Designing a Minibinder Against a DUF302 Domain

The surface we are covering combines a stretch of beta sheet, the helices on either side of it and several loops, with aromatic and aliphatic side chains interspersed among polar ones. It belongs to a DUF302 domain-containing protein from the Terrabacteria group, and our sequence may be just one domain of that protein. Every structure and outcome here is computed from models of the complex, and none is measured.

The target sequence is MFHYTVSTTKSLDEAIAALGGALKERSFGVLWELDMASKLHEKGVDYNGSFRVLEVCNPKVAKEVLEHNDLAGYFLPCKIVVYTDKNGSNQIGLTNPTALMSLVGDEKLSAIATDIEKTLKEAIDAAR

The starting binder, a helical miniprotein of 90 residues, is DEDEEFDRIMEKIERLAKKKGFSPAVIISLLQLGILAYFLIDGGMSADDIVKILRFYLDEMSKKFGVSEDELFDIFDDAGLFDFLEKLDQ

This is the structural model for those sequences.
Amino acid sequence: MFHYTVSTTKSLDEAIAALGGALKERSFGVLWELDMASKLHEKGVDYNGSFRVLEVCNPKVAKEVLEHNDLAGYFLPCKIVVYTDKNGSNQIGLTNPTALMSLVGDEKLSAIATDIEKTLKEAIDAAR
Amino acid sequence: DEDEEFDRIMEKIERLAKKKGFSPAVIISLLQLGILAYFLIDGGMSADDIVKILRFYLDEMSKKFGVSEDELFDIFDDAGLFDFLEKLDQ
């Protein structure tokens, strides 16, 4: 499974705020937030939907992973999306680190990716 | 189901990219773009606009990794990603 996605009755801003708090409790921070509509308008694509991308990181885990294997940098920081779907339902989605990590072929990275994914799913479940 | 079909497409992207000899870094980037496309179609973006977005990101990958943009695009097409997006796009 390449993603983990749950619905929420919160507004997107409320979901992002709750997620930020849940991540902070688990030693993750939001490094970056992207408004997809704004980004696409810069590229000449007219998209008026509500779609936010959060890049999240635990700095200690990131340091450990990158010191072990530089290739880990290609799937860090982890990404969480917060968006309104075509039915008007708000969604929180995760790109599953374990699905990407298998390509590196590193057992320690696979174990760390499993722990990251569990922690991020718990934060998402708490925020929804 | 849509998640099962998507997972099969993603596995095919990985397989085709490995067969072409692309590095793990390129393959990871392709899979991230496929996942983004799946979120974007669920978020109400048209399949045509998603293809334009993927072209922009594949152009950036081509410059970053020194690989052919058209080969990367053909992997998505051959795996059935674009047909899948059109199916989900009403």
């Amino acid at each position: 499974m390449f993603h983990y996605t749950v619905s929420t009755t919160k507004s997107l801003d409320e979901a992002i705020a709750a997620l930020g708090g849940a991540l902070k409790e688990r030693s993750f921070g939001v490094l970056w937030e992207l408004d997809m509509a704004s980004k696409l308008h810069e590229k000449g694509v007219d998209y008026n939907g509500s779609f936010r991308v959060l890049e999240v990181c635990n700095p200690k885990v990131a340091k450990e992973v990158l010191e072990h294997n530089d290739l880990a940098g290609y799937f860090l920081p982890c990404k969480i999306v917060v968006y309104t779907d075509k039915n008007g339902s708000n969604q929180i989605g995760l790109t599953n680190p374990t699905a990407l990590m298998s390509l590196v072929g590193d057992e320690k990275l696979s174990a760390i990716a499993t722990d990251i994914e569990k922690t991020l799913k718990e934060a998402i479940d708490a925020a929804r | 189901d849509e998640d099962e079909e998507f997972d099969r497409i993603m596995e095919k992207i990985e397989r085709l990219a490995k067969k072409k000899g692309f590095s793990p870094a390129v393959i990871i980037s392709l899979l991230q773009l496929g996942i983004l496309a799946y979120f974007l179609i669920d978020g109400g973006m048209s399949a045509d606009d998603i293809v334009k977005i993927l072209r922009f990101y594949l152009d950036e990958m081509s410059k970053k990794f020194g690989v052919s943009e058209d080969e990367l695009f053909d992997i998505f097409d051959d795996a059935g990603l674009f047909d899948f997006l059109e199916k989900l796009d009403q």

The binder lays its second helix across this surface, flanked by its first and third. In each round, a script makes one or more swaps in the parent sequence, the best design so far, and we compare the variant with that parent.

We begin with p.Ile53Val in the binder's third helix, where isoleucine rests against the target's Leu40. The swap is expected to enhance affinity, and it enters the parent sequence. Valine keeps the same partner with one carbon fewer. Perhaps it fits more comfortably, although the contacts alone do not explain the gain.

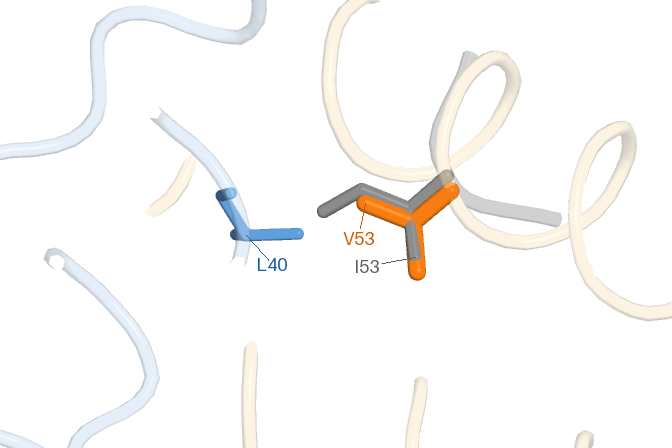
The p.Ile53Val swap beside target Leu40, with the old side chain gray, the new one orange and target residues blue, as in all the close-ups. The close-ups each come from a single predicted structure, whose polar contacts are dashed; the text follows the consensus of the predictions, so the two can differ.

Round two tries p.Glu11Ile, replacing a first-helix glutamate that lies against the target's Phe2. The prediction stays about level, so glutamate remains. Isoleucine only grazes the ring, probably too lightly for its hydrophobicity to count.

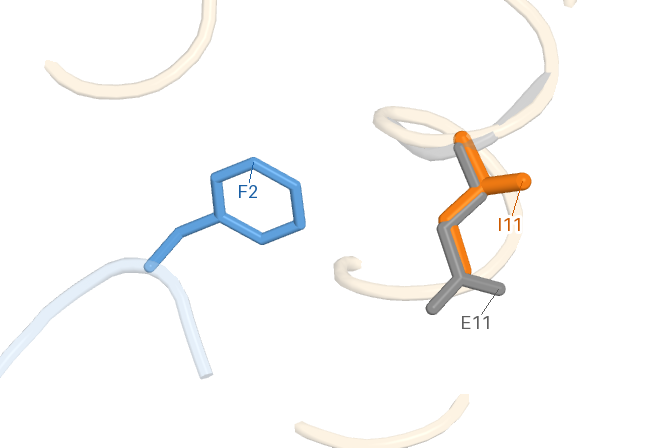
The p.Glu11Ile swap beside target Phe2.

Round three combines p.Glu14Leu/p.Phe39Leu/p.Met45Trp/p.Asp49Phe. Binder Glu14 touches the target's Leu103, while Phe39, in the second helix, sits on the sheet among His3, Phe51, Val81, Tyr83, Gly93 and Leu94. The binder's loop residue Met45 meets target Leu40 and Tyr47, and its Asp49 meets Val45. This variant comes out far behind in the prediction and is dropped. The model cannot place it reliably, so we have no new contacts to read and cannot single out a culprit.

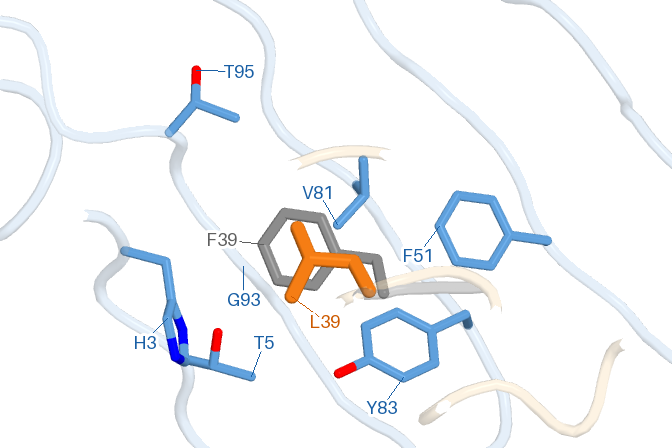
The p.Phe39Leu swap with target His3, Thr5, Phe51, Val81, Tyr83, Gly93 and Thr95.

Next is p.Phe39Thr, changing that same sheet-facing ring on its own. It is expected to reduce affinity sharply, and phenylalanine stays. Of the former partners, threonine reaches only target Phe51. A short, branched side chain apparently leaves too much of this patch uncovered.

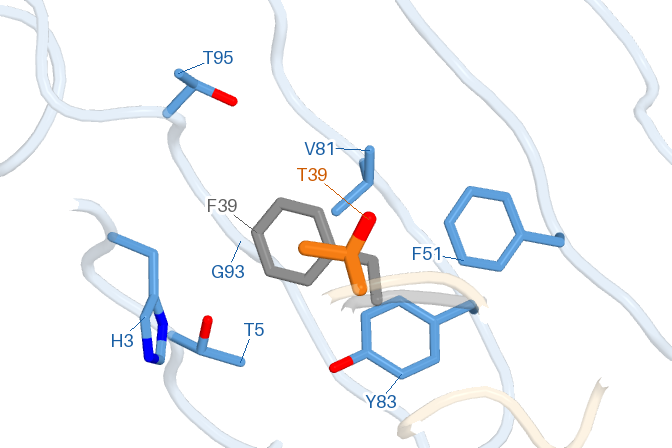
The p.Phe39Thr swap with target His3, Thr5, Phe51, Val81, Tyr83, Gly93 and Thr95.

With p.Glu11Val we return to the glutamate beside the target's Phe2. Predicted affinity is essentially unchanged, and so is the parent sequence. Like isoleucine, valine just brushes the ring, suggesting that a branched hydrocarbon has little to gain here.

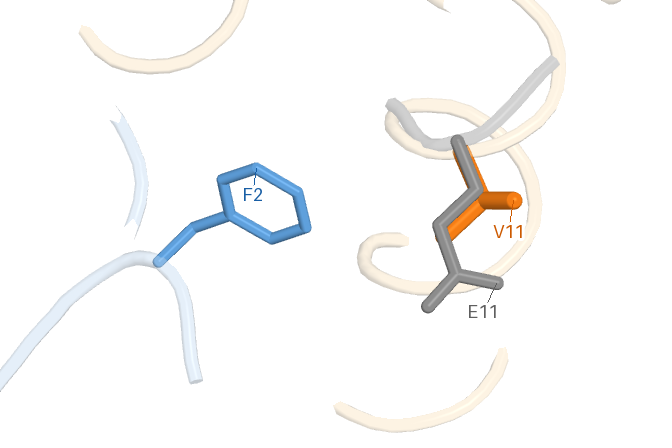
The p.Glu11Val swap beside target Phe2.

Round six brings p.Gln32Tyr/p.Tyr38Asn/p.Asp42Tyr/p.Met45Phe. Binder Gln32 hydrogen bonds to the backbone of target Tyr74 and touches Leu100, Tyr38 leans on His3, and Met45 lies against Leu40 and Tyr47. Binder Asp42 touches and hydrogen bonds to target Tyr83, sits near Asp85, and makes a main-chain hydrogen bond with Lys86. The prediction puts this set far behind, and we discard it. No dependable binding arrangement emerges. Lost polar contacts or crowding by the new rings could be responsible, but we cannot separate them.

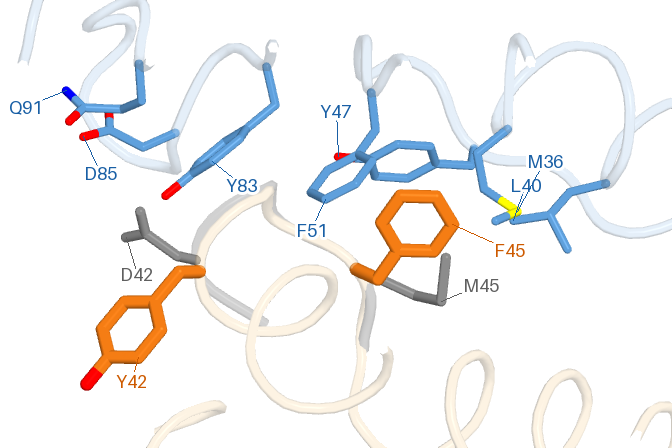
The p.Asp42Tyr/p.Met45Phe swaps with target Met36, Leu40, Tyr47, Phe51, Tyr83, Asp85 and Gln91.

Now consider p.Lys18Glu/p.Ile28Arg/p.Phe39Met/p.Leu40Val. Binder Lys18 skims target Leu103, Ile28 touches Tyr74 and Leu103, Phe39 covers its sheet patch, and Leu40 contacts Met36 and Phe51. A large drop in affinity is expected, so none is kept. The binder shifts on the target: Arg28 now meets Leu71 and Phe75, Met39 leaves Phe51 and Tyr83, Val40 meets Phe51 and Tyr83, and Glu18 has no stable partner. The first helix also trades contacts. Together, these swaps seem to unsettle the original fit.

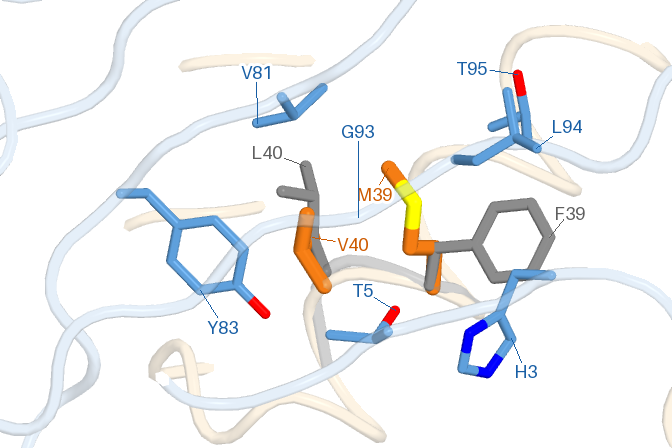
The p.Phe39Met/p.Leu40Val swaps, with the two binders superimposed, near target His3, Thr5, Val81, Tyr83, Gly93, Leu94 and Thr95.

In round eight, p.Phe65Tyr alters a third-helix ring that lies against the target's Tyr74. The two versions are about even in the prediction, and we keep phenylalanine. Tyrosine preserves the contact, and its hydroxyl appears to add nothing.

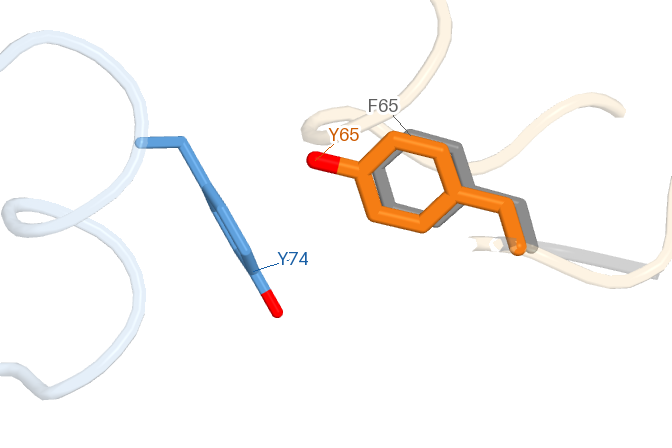
The p.Phe65Tyr swap beside target Tyr74.

Then comes p.Leu40Phe, at the binder leucine touching target Met36 and Phe51. No real change in affinity is expected, so leucine stays. The ring meets the same partners, which suggests that either hydrophobic shape serves.

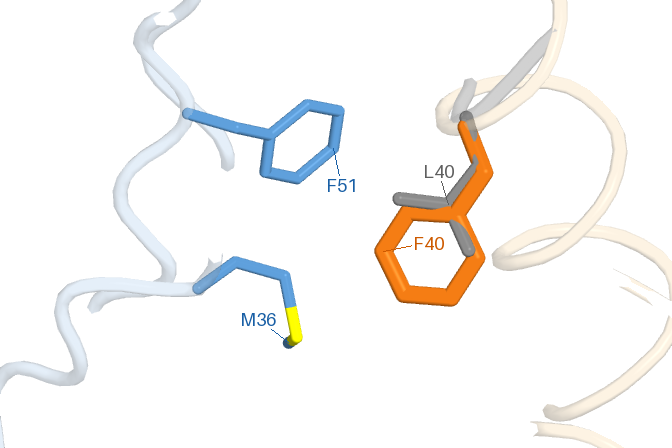
The p.Leu40Phe swap with target Met36 and Phe51.

Round ten tests p.Phe39Tyr/p.Leu40Ile/p.Asp42Pro/p.Val53Lys. These replace the binder's ring on the sheet, its leucine against Met36 and Phe51, its aspartate by Tyr83, Asp85 and Lys86, and its valine against target Leu40. The variant comes out far behind in the prediction and is set aside. Its position on the target is uncertain. Proline can disrupt a helix, and lysine brings charge to a greasy contact, but neither is tested alone.

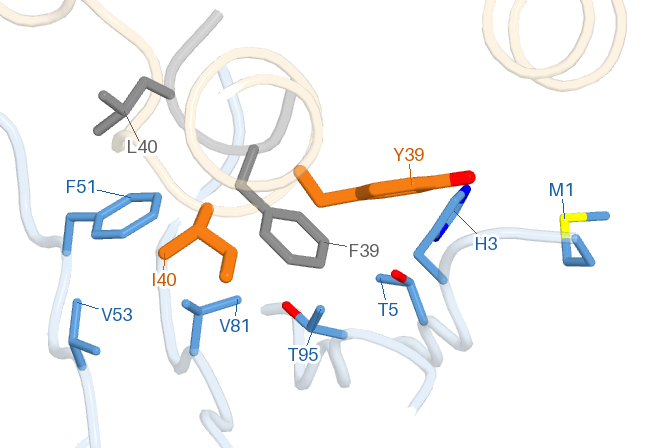
The p.Phe39Tyr/p.Leu40Ile swaps, overlaid on the parent's pose, with target Met1, His3, Thr5, Phe51, Val53, Val81 and Thr95.

We now take p.Glu14Leu by itself, where the glutamate touches the target's Leu103. It roughly ties in the prediction and is not adopted. Leucine keeps that contact while binder Ile27 loses its own with Leu103, so the effects may cancel. This swap alone does not account for round three.

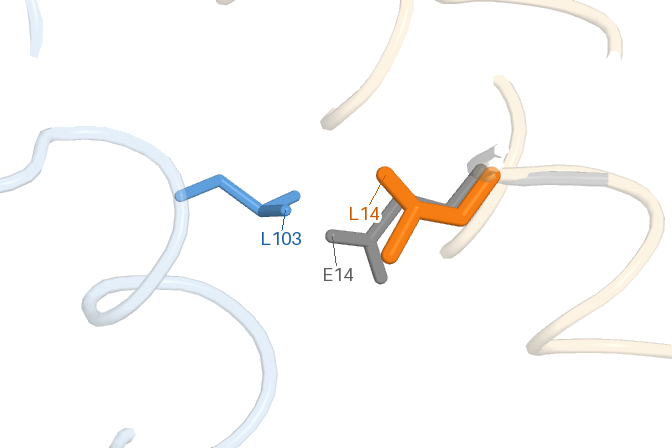
The p.Glu14Leu swap beside target Leu103.

One helical turn along, p.Lys18Ile replaces the lysine that skims target Leu103. This is expected to reduce affinity, and lysine remains. Isoleucine makes no lasting contact with the target. So faint an interaction hardly explains the loss, though lysine may better suit an exposed helical position.

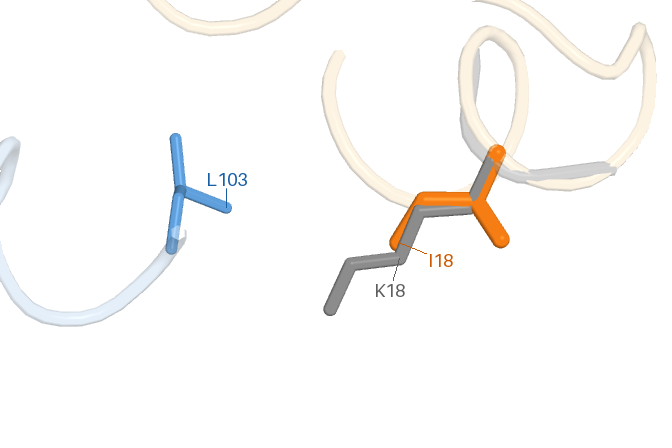
The p.Lys18Ile swap near target Leu103.

Round thirteen is p.Phe56Trp, in the third helix, where phenylalanine lies against the target's Lys43. The variant comes out ahead in the prediction and becomes the parent sequence. Tryptophan retains Lys43 and also reaches target Leu40 and Val45. Its broader ring probably covers more nonpolar surface, including the hydrocarbon stem of the lysine.

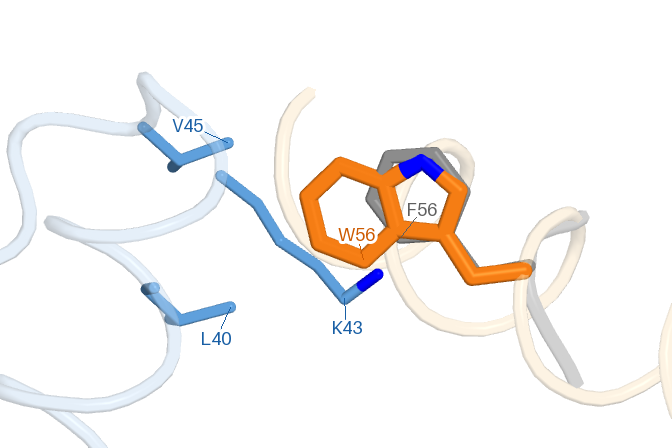
The p.Phe56Trp swap with target Leu40, Lys43 and Val45.

Back in the second helix, p.Leu31Val shortens a residue touching target Leu100 and Leu103. Expected affinity holds about steady, and leucine is retained. Valine keeps both partners and adds Phe2, but binder Val53 loses target Leu40, so this may be an even trade.

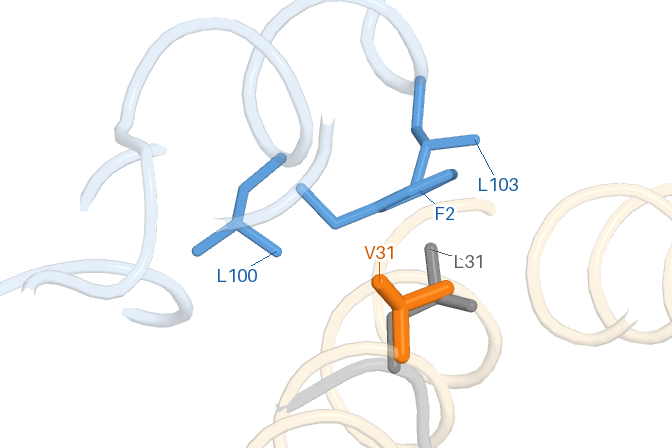
The p.Leu31Val swap with target Phe2, Leu100 and Leu103.

Round fifteen joins p.Asp3Gln/p.Phe39His/p.Ile41Val/p.Met45Leu. Binder Asp3 hydrogen bonds to target His3, Phe39 occupies the sheet patch, Ile41 grazes Lys86, and Met45 touches Leu40 and Tyr47. The combination is expected to enhance affinity, and all four swaps go forward. Gln3 now meets target Met1, Val41 still grazes Lys86, and Leu45 keeps Tyr47. His39 holds His3, Phe51, Val81 and Tyr83 and adds a hydrogen bond to Thr5. Elsewhere some contacts form and others lapse, including that of binder Trp56 with target Leu40. A flat, polar ring plausibly suits this partly polar patch, but the credit belongs to the group.

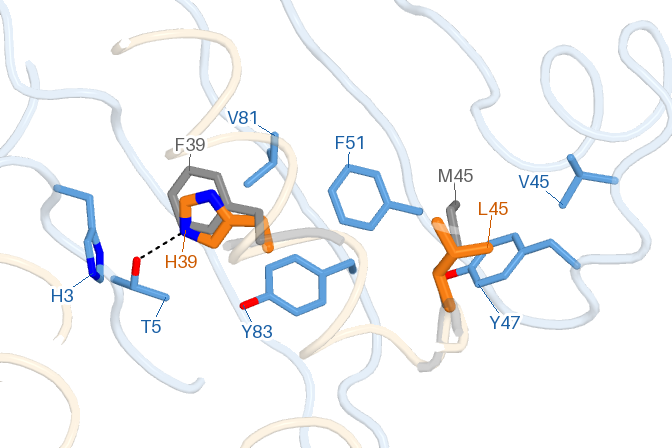
The p.Phe39His/p.Met45Leu swaps with target His3, Thr5, Val45, Tyr47, Phe51, Val81 and Tyr83.

At the end of the second helix, p.Gly43Ala changes a glycine whose backbone hydrogen bonds to the target's Tyr47. Alanine comes out behind in the prediction, so glycine stays. The bond survives, and the methyl even touches target Phe51 and Tyr83, while binder Gln3 gains a hydrogen bond to His3 and Asp7 loses Phe2. The methyl may crowd the site, or the turn may need a backbone shape that glycine adopts more easily.

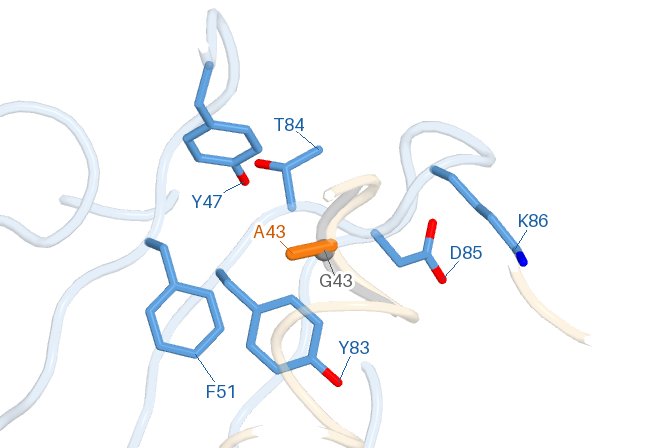
The p.Gly43Ala swap with target Tyr47, Phe51, Tyr83, Thr84, Asp85 and Lys86.

Next door, p.Asp42Lys replaces the aspartate that bonds to target Tyr83 and Lys86 and sits close to Asp85. The swap is expected to enhance affinity, and it joins the parent sequence. Lysine still lies against Tyr83 and keeps the main-chain bond with Lys86, while binder His39 moves its hydrogen bond from Thr5 to Tyr83. Relief of repulsion from Asp85 is a likely reason, although no salt bridge appears. The earlier tyrosine and proline also removed this charge, but came with other swaps that could mask any benefit.

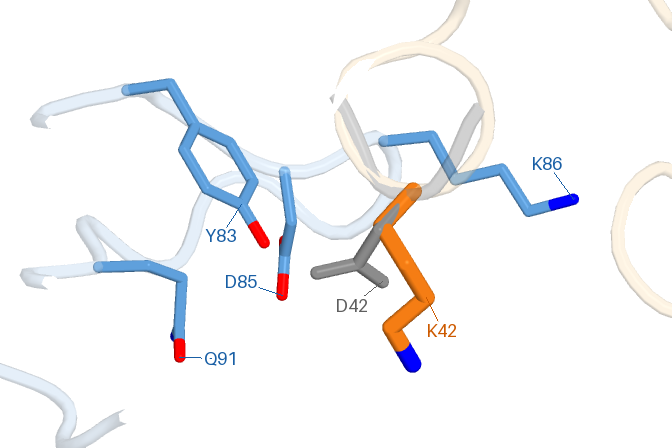
The p.Asp42Lys swap with target Tyr83, Asp85, Lys86 and Gln91.

Round eighteen tries p.Ser29Lys, at a second-helix serine with no regular target partner. The prediction hardly moves, and serine stays. Lysine just reaches the target's Tyr74, probably too lightly to matter.

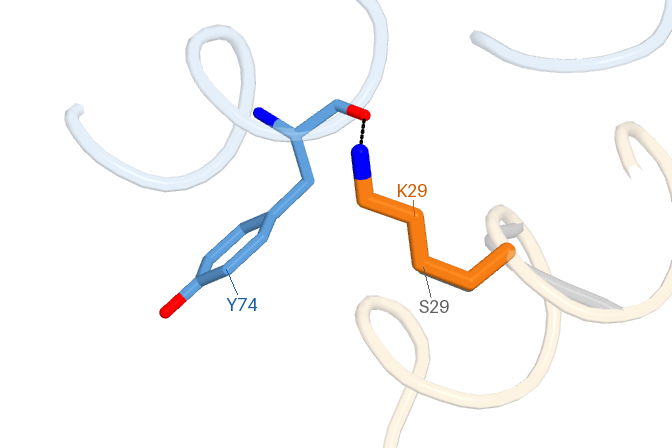
The p.Ser29Lys swap near target Tyr74.

The best design is therefore the one from round seventeen, carrying p.Asp3Gln/p.Phe39His/p.Ile41Val/p.Asp42Lys/p.Met45Leu/p.Ile53Val/p.Phe56Trp. It comes out far ahead of the start in the prediction, with a confidently modelled interface.

Its sequence is DEQEEFDRIMEKIERLAKKKGFSPAVIISLLQLGILAYHLVKGGLSADDIVKVLRWYLDEMSKKFGVSEDELFDIFDDAGLFDFLEKLDQ

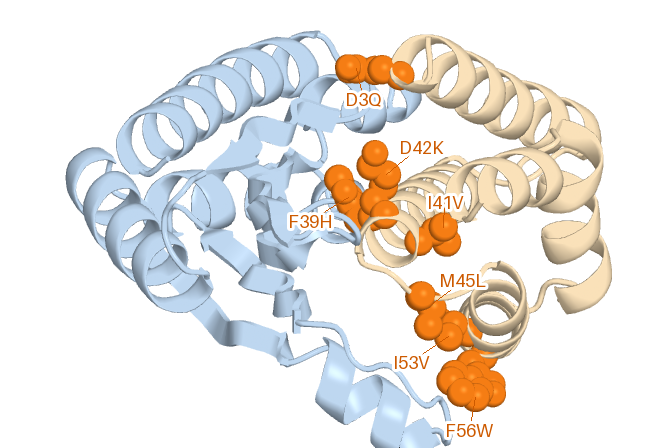
The whole final complex, with the target pale blue, the binder pale orange and side chains that differ from the start as orange spheres.

So what does this target want? The predictions favor a ring at binder position 39, spread over the target's sheet around His3, Phe51, Val81 and Tyr83: phenylalanine serves, and histidine features in the best design. They favor lysine over aspartate at 42, near target Asp85, and glycine at 43, beside Tyr47. On the third helix, they prefer a compact valine at 53 against target Leu40 and a broad tryptophan at 56 against Lys43 and Val45. Hydrophobic binder residues at 28, 31, 35, 40 and 65 complete the modelled interface, with some latitude at 31, 40 and 65.

The predictions argue against threonine at binder position 39, alanine at 43 and isoleucine at 18, and show no reward for the greasier residues tried at 11 and 14. They also advise care when changing several interface residues together, particularly around positions 39 to 45, where most such combinations fall far behind.